# Minibinder mutations against the acyl carrier protein of Alphaproteobacteria

Target acyl carrier protein: MSATDHEQIFDKICELLVPYNPKKLAITRQSGIVTDLGVDSTAVFDLIMGLEDHYDISIPMEMVSDIKTVGELVNAVKQLISEQ

Starting binder: PPPPTRRERRTIRLLARFVPGAPPESLEEMAREYRALRGSGESGRAKRLLFRFIRENGVSLDALA

Predicted structure:
Amino acid sequence: MSATDHEQIFDKICELLVPYNPKKLAITRQSGIVTDLGVDSTAVFDLIMGLEDHYDISIPMEMVSDIKTVGELVNAVKQLISEQ
Amino acid sequence: PPPPTRRERRTIRLLARFVPGAPPESLEEMAREYRALRGSGESGRAKRLLFRFIRENGVSLDALA
Repeated sequence: MSATDHEQIFDKICELLVPYNPKKLAITRQSGIVTDLGVDSTAVFDLIMGLEDHYDISIPMEMVSDIKTVGELVNAVKQLISEQ
Repeated sequence: PPPPTRRERRTIRLLARFVPGAPPESLEEMAREYRALRGSGESGRAKRLLFRFIRENGVSLDALA
């Protein structure tokens, strides 16, 4: 497992967030998806759908509820990929 | 009608979380239409359909709070 896998997932999340980050806030692993970036439910829905489609994974709803930051989402996606 | 696929079931569950007040039949139909549009490359139409569905039926952003 290479460090580029984490960076690629992070970059994909940032890419999916571009339409929903009009203030162009800096996104870090510590960024709160709702609390810091202010994305709404349609943006979150599209983000989750895009990740599930791109990586062919299923993100459990309890995990969605627990994820607050971009870094937590990166880790969840990475773990789900490895469990395929 | 055929039973929902694995990916359609994921979309139905996600929709139900985002739009808990929507009727089950509407969730299933919306999931099918959304995924069909995504699969045919009509992503712009898919997103507009989703925004309209959530706006007309949406109750909560609490799923991520």

All structures and effects on binding described here came from computational prediction, with nothing measured in a laboratory.

## Step 1: F to A at position 51

Changing F to A at binder position 51 made predicted binding much stronger. In helix 3, F51 had rested against target T42, which alanine only grazed. Binder R10 also gained a hydrogen bond to the backbone of target E52. The ring may have crowded this spot, keeping the binder from settling. This variant replaced the starting binder as the reference, the design on which further mutations were made and judged.

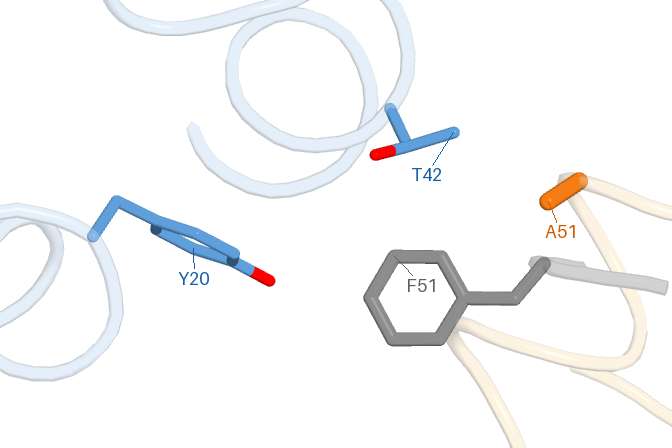
F to A at position 51 near target Y20 and T42, with the old side chain gray, the new one orange and target residues blue. Each close-up shows one of several predicted models, with close polar atoms joined by dashes; the text follows the consensus of the predictions, so the two can differ.

## Step 2: T to K at position 11

The variant with T to K at position 11 was predicted to engage the target far less strongly than the reference did. T11, in helix 1, had lightly touched target F45 and M49, and the mutant could not be placed reliably. A long, charged side chain probably fitted poorly beside these hydrophobic residues. The mutation was dropped.

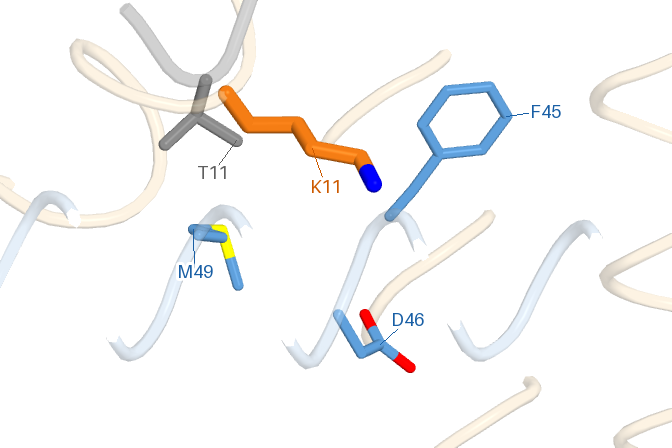
T to K at position 11, with target F45, D46 and M49.

## Step 3: R to E at position 38

When the binder underwent R to E at position 38, its complex was expected to form much less readily. R38, in helix 2, had formed a salt bridge with target D46 and leaned on target M49. No dependable arrangement emerged for the mutant, plausibly because reversing the charge turned attraction into repulsion. The reference kept R38.

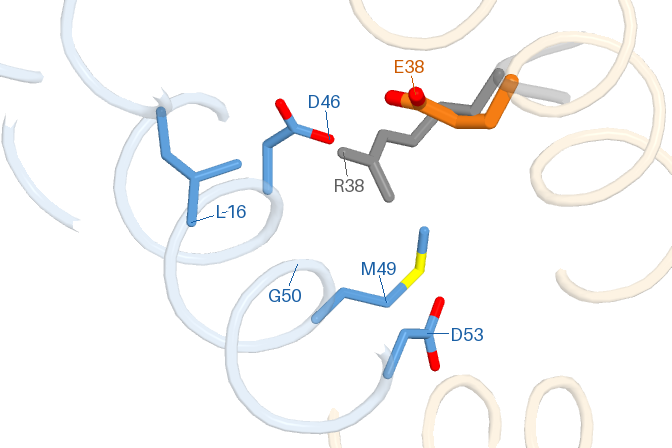
R to E at position 38, overlaid on the earlier design's pose, with target D46, M49 and D53.

## Step 4: L to R at position 14

The computed binding call for L to R at position 14 was a large loss. From helix 1, L14 had nestled among target F45, I48, M49 and M61. With arginine, the binder's placement became uncertain, suggesting that this hydrophobic patch could not accommodate a bulky, buried charge. L14 stayed.

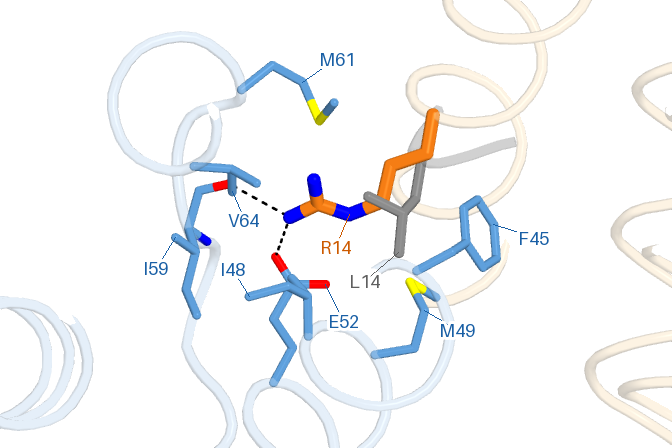
L to R at position 14, with target F45, I48, M49 and M61.

## Step 5: I to F at position 54

For I to F at position 54, the predicted binding outlook was strongly positive. I54, in helix 3, had scarcely reached target T42, whereas phenylalanine lay against target S41, T42 and F45. Binder K47 also gained a salt bridge to target D40 and a hydrogen bond to target T42. The larger ring appeared to fill a gap and seat the helix better. This variant became the reference.

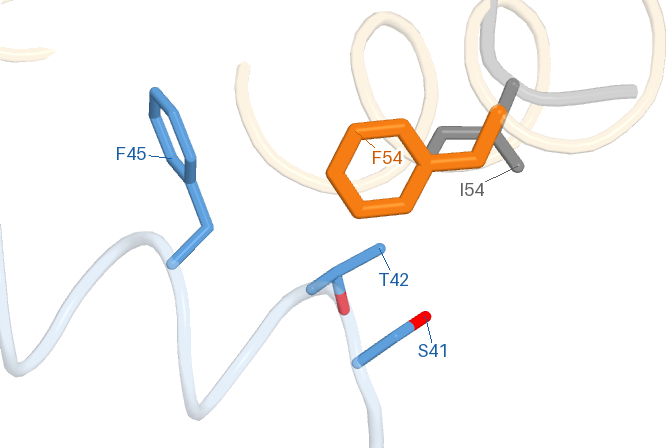
I to F at position 54, with target S41, T42 and F45.

## Step 6: L to A at position 14, V to E at position 59

Together, L to A at position 14 and V to E at position 59 made modelled binding much weaker, leaving the bound arrangement in doubt. Binder L14 had contacted target F45, I48 and M49, while loop residue V59 had brushed target S41. Shortening the leucine could have left a cavity, but the new charge might also have contributed. Neither mutation was kept.

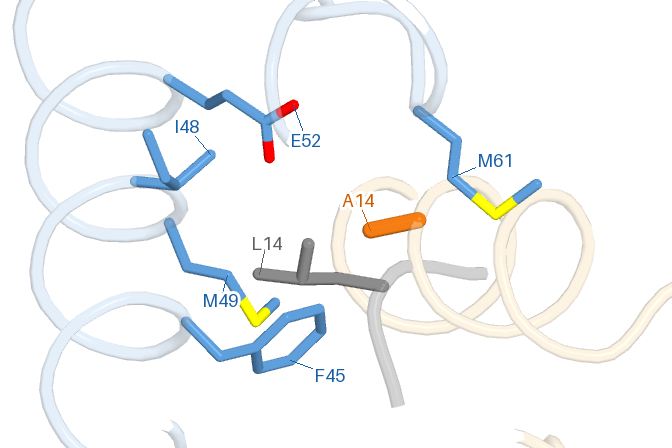
L to A at position 14, with target F45, I48, M49 and M61.

## Step 7: T to A at position 11

The variant with T to A at position 11 engaged the target far less strongly than the reference in the prediction. Alanine sat against target M49, which threonine had only skimmed, but binder R10 lost its hydrogen bond to the target E52 backbone and its contact with target S58. The local contacts did not explain so large a loss, though helix 1 may have shifted. T11 was retained.

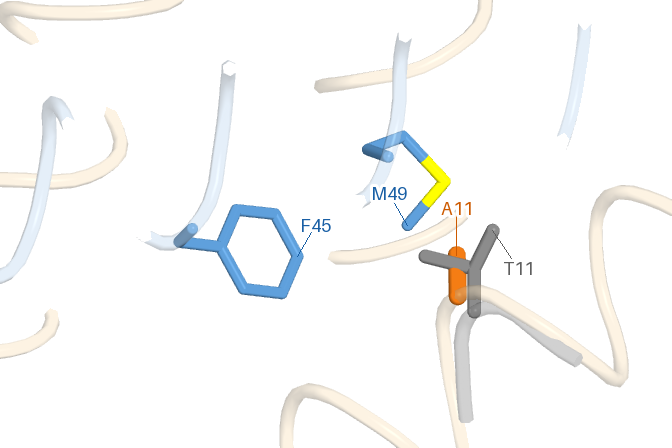
T to A at position 11, with target F45 and M49.

## Step 8: F to I at position 18, L to F at position 27

With F to I at position 18 and L to F at position 27, the complex was predicted to form much less readily. F18, in helix 1, had spanned target V44, F45 and M61, while isoleucine reached only F45. Position 27, in helix 2, made no lasting target contact in either form. Among other shifts, binder R7 and R10 lost polar contacts with target D53. Reduced hydrophobic coverage was a plausible cause, although this step could not separate the mutations. Both were discarded.

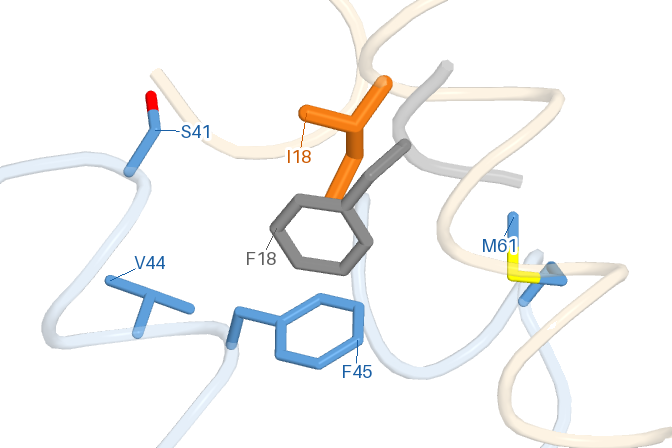
F to I at position 18, with target S41, V44, F45 and M61.

## Step 9: Y to F at position 34, L to S at position 50

The modelled binding call for Y to F at position 34 with L to S at position 50 was a large loss. Y34, in helix 2, had contacted target F45 and M49 and hydrogen-bonded to target D46. L50, in helix 3, had covered target T42 and F45. The mutant had no trustworthy placement, which could have reflected the missing tyrosine hydroxyl, the small polar serine, or both. The reference was unchanged.

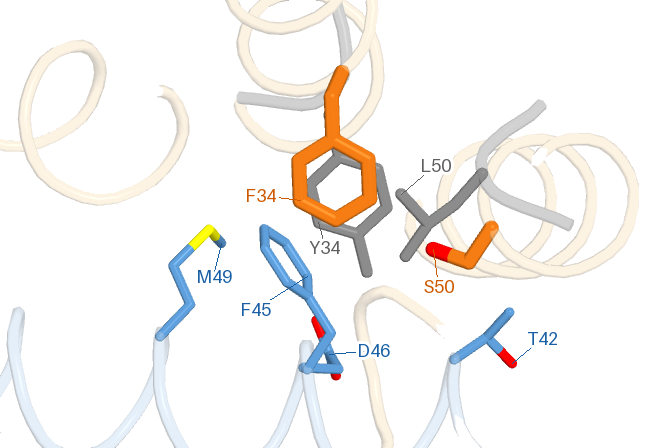
Y to F at position 34 and L to S at position 50, overlaid on the earlier design's pose, with target T42, F45, D46 and M49.

## Step 10: F to I at position 18, S to L at position 43

For F to I at position 18 with S to L at position 43, the computed binding outlook was strongly negative. Isoleucine again held only target F45, and binder L14 lost touch with target I48. In helix 3, L43 reached target P19, where serine had made no stable contact. That addition apparently could not offset the looser fit along helix 1, and the pair was rejected.

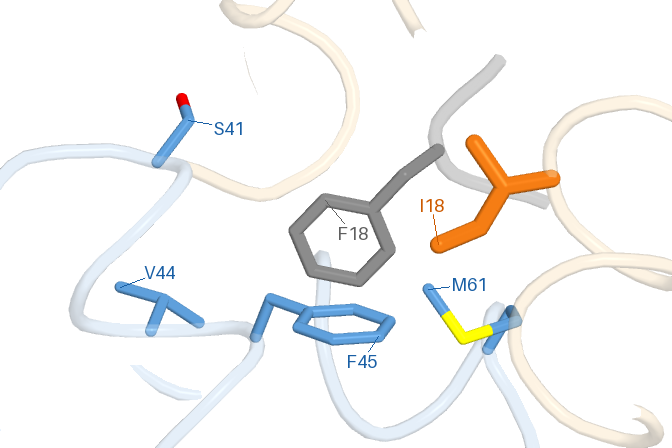
F to I at position 18, beside target S41, V44, F45 and M61.

## Step 11: L to A at position 50

Changing L to A at position 50 made predicted binding weaker. Leucine had touched target T42 and F45, but alanine kept only F45, and binder R10 rearranged its hydrogen bonds. A larger hydrophobic side chain seemed useful for spanning this surface, consistent with the serine-containing variant in step 9. L50 remained.

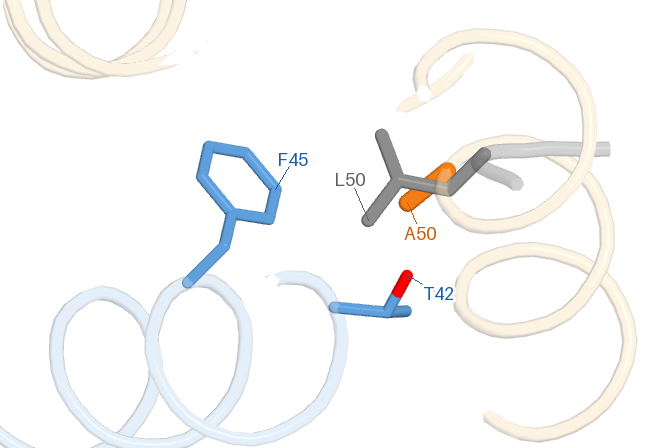
L to A at position 50, with target T42 and F45.

## Step 12: A to N at position 51

The variant with A to N at position 51 was predicted to engage the target about as strongly as the reference did. Asparagine made fuller contact with target T42 than alanine had, without evident benefit. Read alongside step 1, this suggested that touching T42 was harmless and that phenylalanine's bulk had been the difficulty. The reference kept A51.

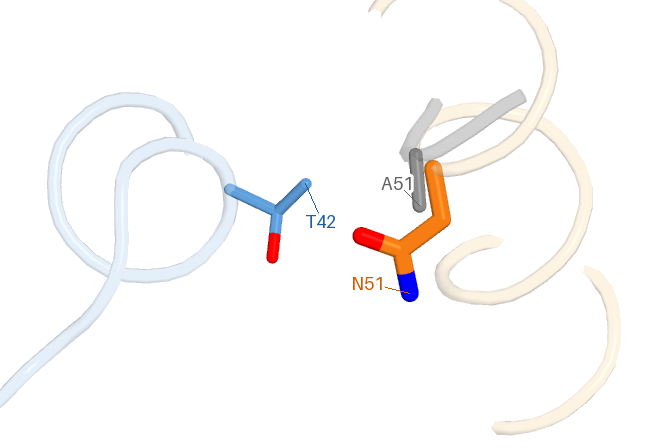
A to N at position 51, with target T42.

## Step 13: R to E at position 6, A to E at position 63

After R to E at position 6 and A to E at position 63, the complex was expected to form less readily. R6, in helix 1, had formed a salt bridge with target D56, and loop residue A63 had rested on target V64 and S65. Neither glutamate maintained a target contact. Added negative charge probably suited this acidic target poorly, though each mutation's share was unresolved. Neither was carried forward.

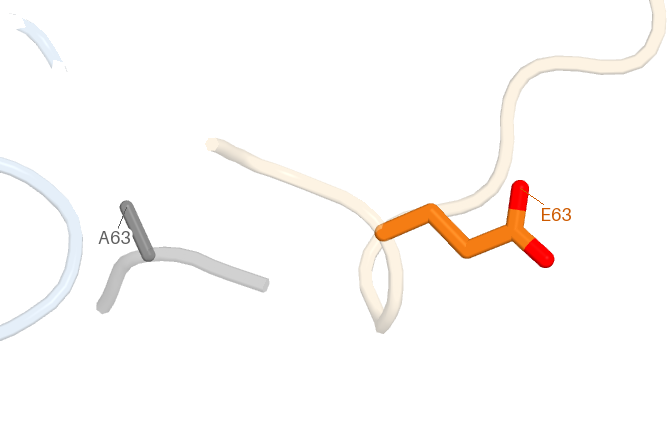
A to E at position 63, with the old binder overlaid on the new pose and no target residue near enough to draw.

## Step 14: R to N at position 6, D to Q at position 62

The predicted binding call for R to N at position 6 with D to Q at position 62 was essentially no change. Asparagine gave up the salt bridge to target D56, and binder loop position 62 had no persistent target contact before or after. That bridge therefore seemed dispensable, unless removing the aspartate's negative charge compensated for it. The reference stood.

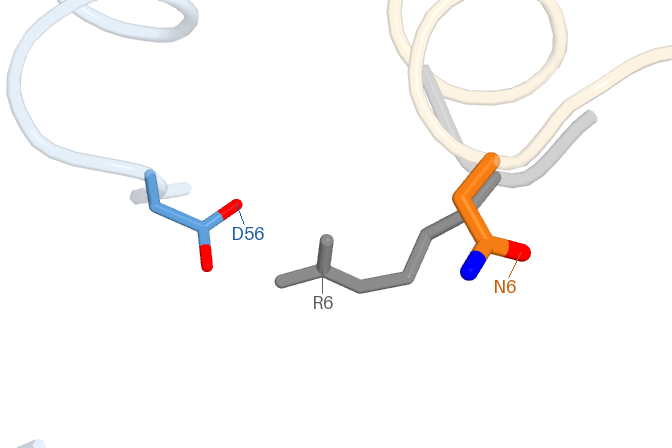
R to N at position 6, with target D56.

## Step 15: R to F at position 17, L to Y at position 61

For R to F at position 17 with L to Y at position 61, the modelled binding outlook was positive. In helix 1, F17 kept arginine's contact with target M61 and added target V64, both suitable partners for a nonpolar ring. In the binder's loop, Y61 kept leucine's contact with target V44 but lost target S41. Binder R13 gained a salt bridge to target E52 and a hydrogen bond to the target I59 backbone. Neither mutation could be credited alone, and both entered the reference.

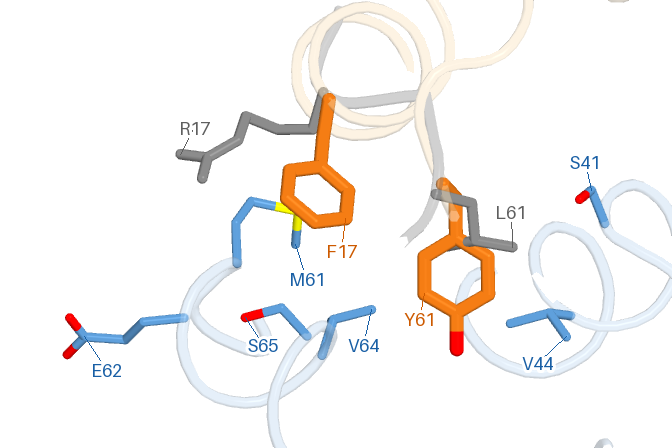
R to F at position 17 and L to Y at position 61, with target S41, V44, M61 and V64.

## Step 16: F to I at position 18

On its own, F to I at position 18 made computed binding much weaker. Phenylalanine had covered target S41, V44 and F45, whereas isoleucine reached only F45, as in steps 8 and 10. With no accompanying mutation, the result suggested that this site needed the ring's breadth as well as hydrophobicity. F18 was kept.

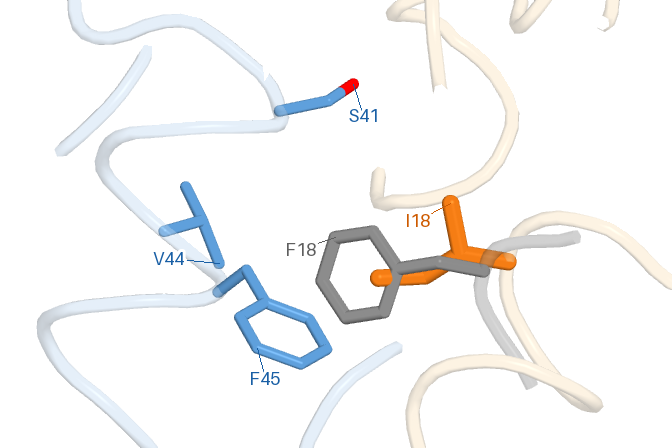
F to I at position 18, with target S41, V44 and F45.

## Step 17: R to A at position 13

The variant with R to A at position 13 was predicted to engage the target far less strongly than the reference did. This helix 1 mutation removed the salt bridge to target E52 and the hydrogen bond to the target I59 backbone, leaving only a glancing contact with target M61. Binder R10 took over those polar partners but lost its salt bridges to target D53 and D56, so it apparently could not do the work of both arginines. R13 stayed.

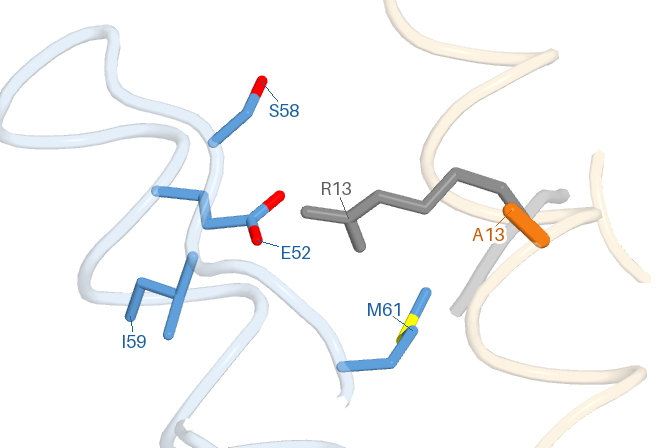
R to A at position 13, with target E52, S58, I59 and M61.

## Final design and what the target favored

The best design was the reference from step 15, with predicted binding far stronger than the starting binder's and a confidently modelled interface. It carried F to A at position 51, I to F at position 54, R to F at position 17 and L to Y at position 61.

Final binder: PPPPTRRERRTIRLLAFFVPGAPPESLEEMAREYRALRGSGESGRAKRLLARFFRENGVSYDALA

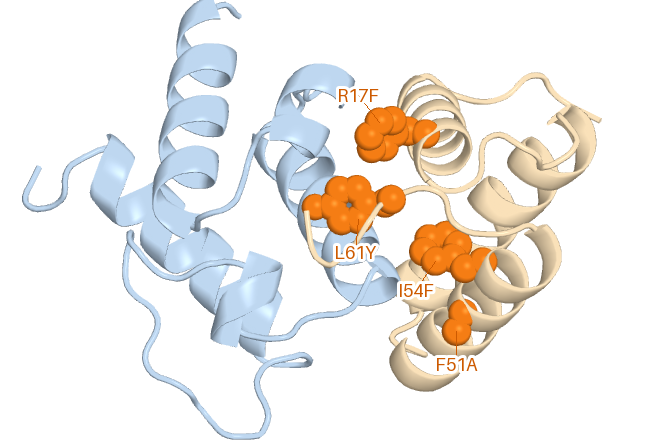
The final complex, with the target pale blue, the binder pale orange and side chains that differ from the start as orange spheres.

The predictions favored a hydrophobic center around target F45, supplied by leucines at binder positions 14, 15 and 50 and aromatic rings at 18, 34 and 54. Binder F17 and Y61, favored as a pair, flanked it on target M61, V64 and V44. They also favored a positive rim, especially binder R13 facing target E52 and binder R38 facing target D46. Binder R10, R35 and K47 made further salt bridges but, like L15, were never varied.

Fit mattered too: the predictions preferred threonine at binder position 11 and a modest side chain, alanine or asparagine, at 51. They argued against charged side chains at 11 or 14, shrinking 11, 13, 18 or 50, a bulky ring at 51, and glutamates facing the target's acidic surface.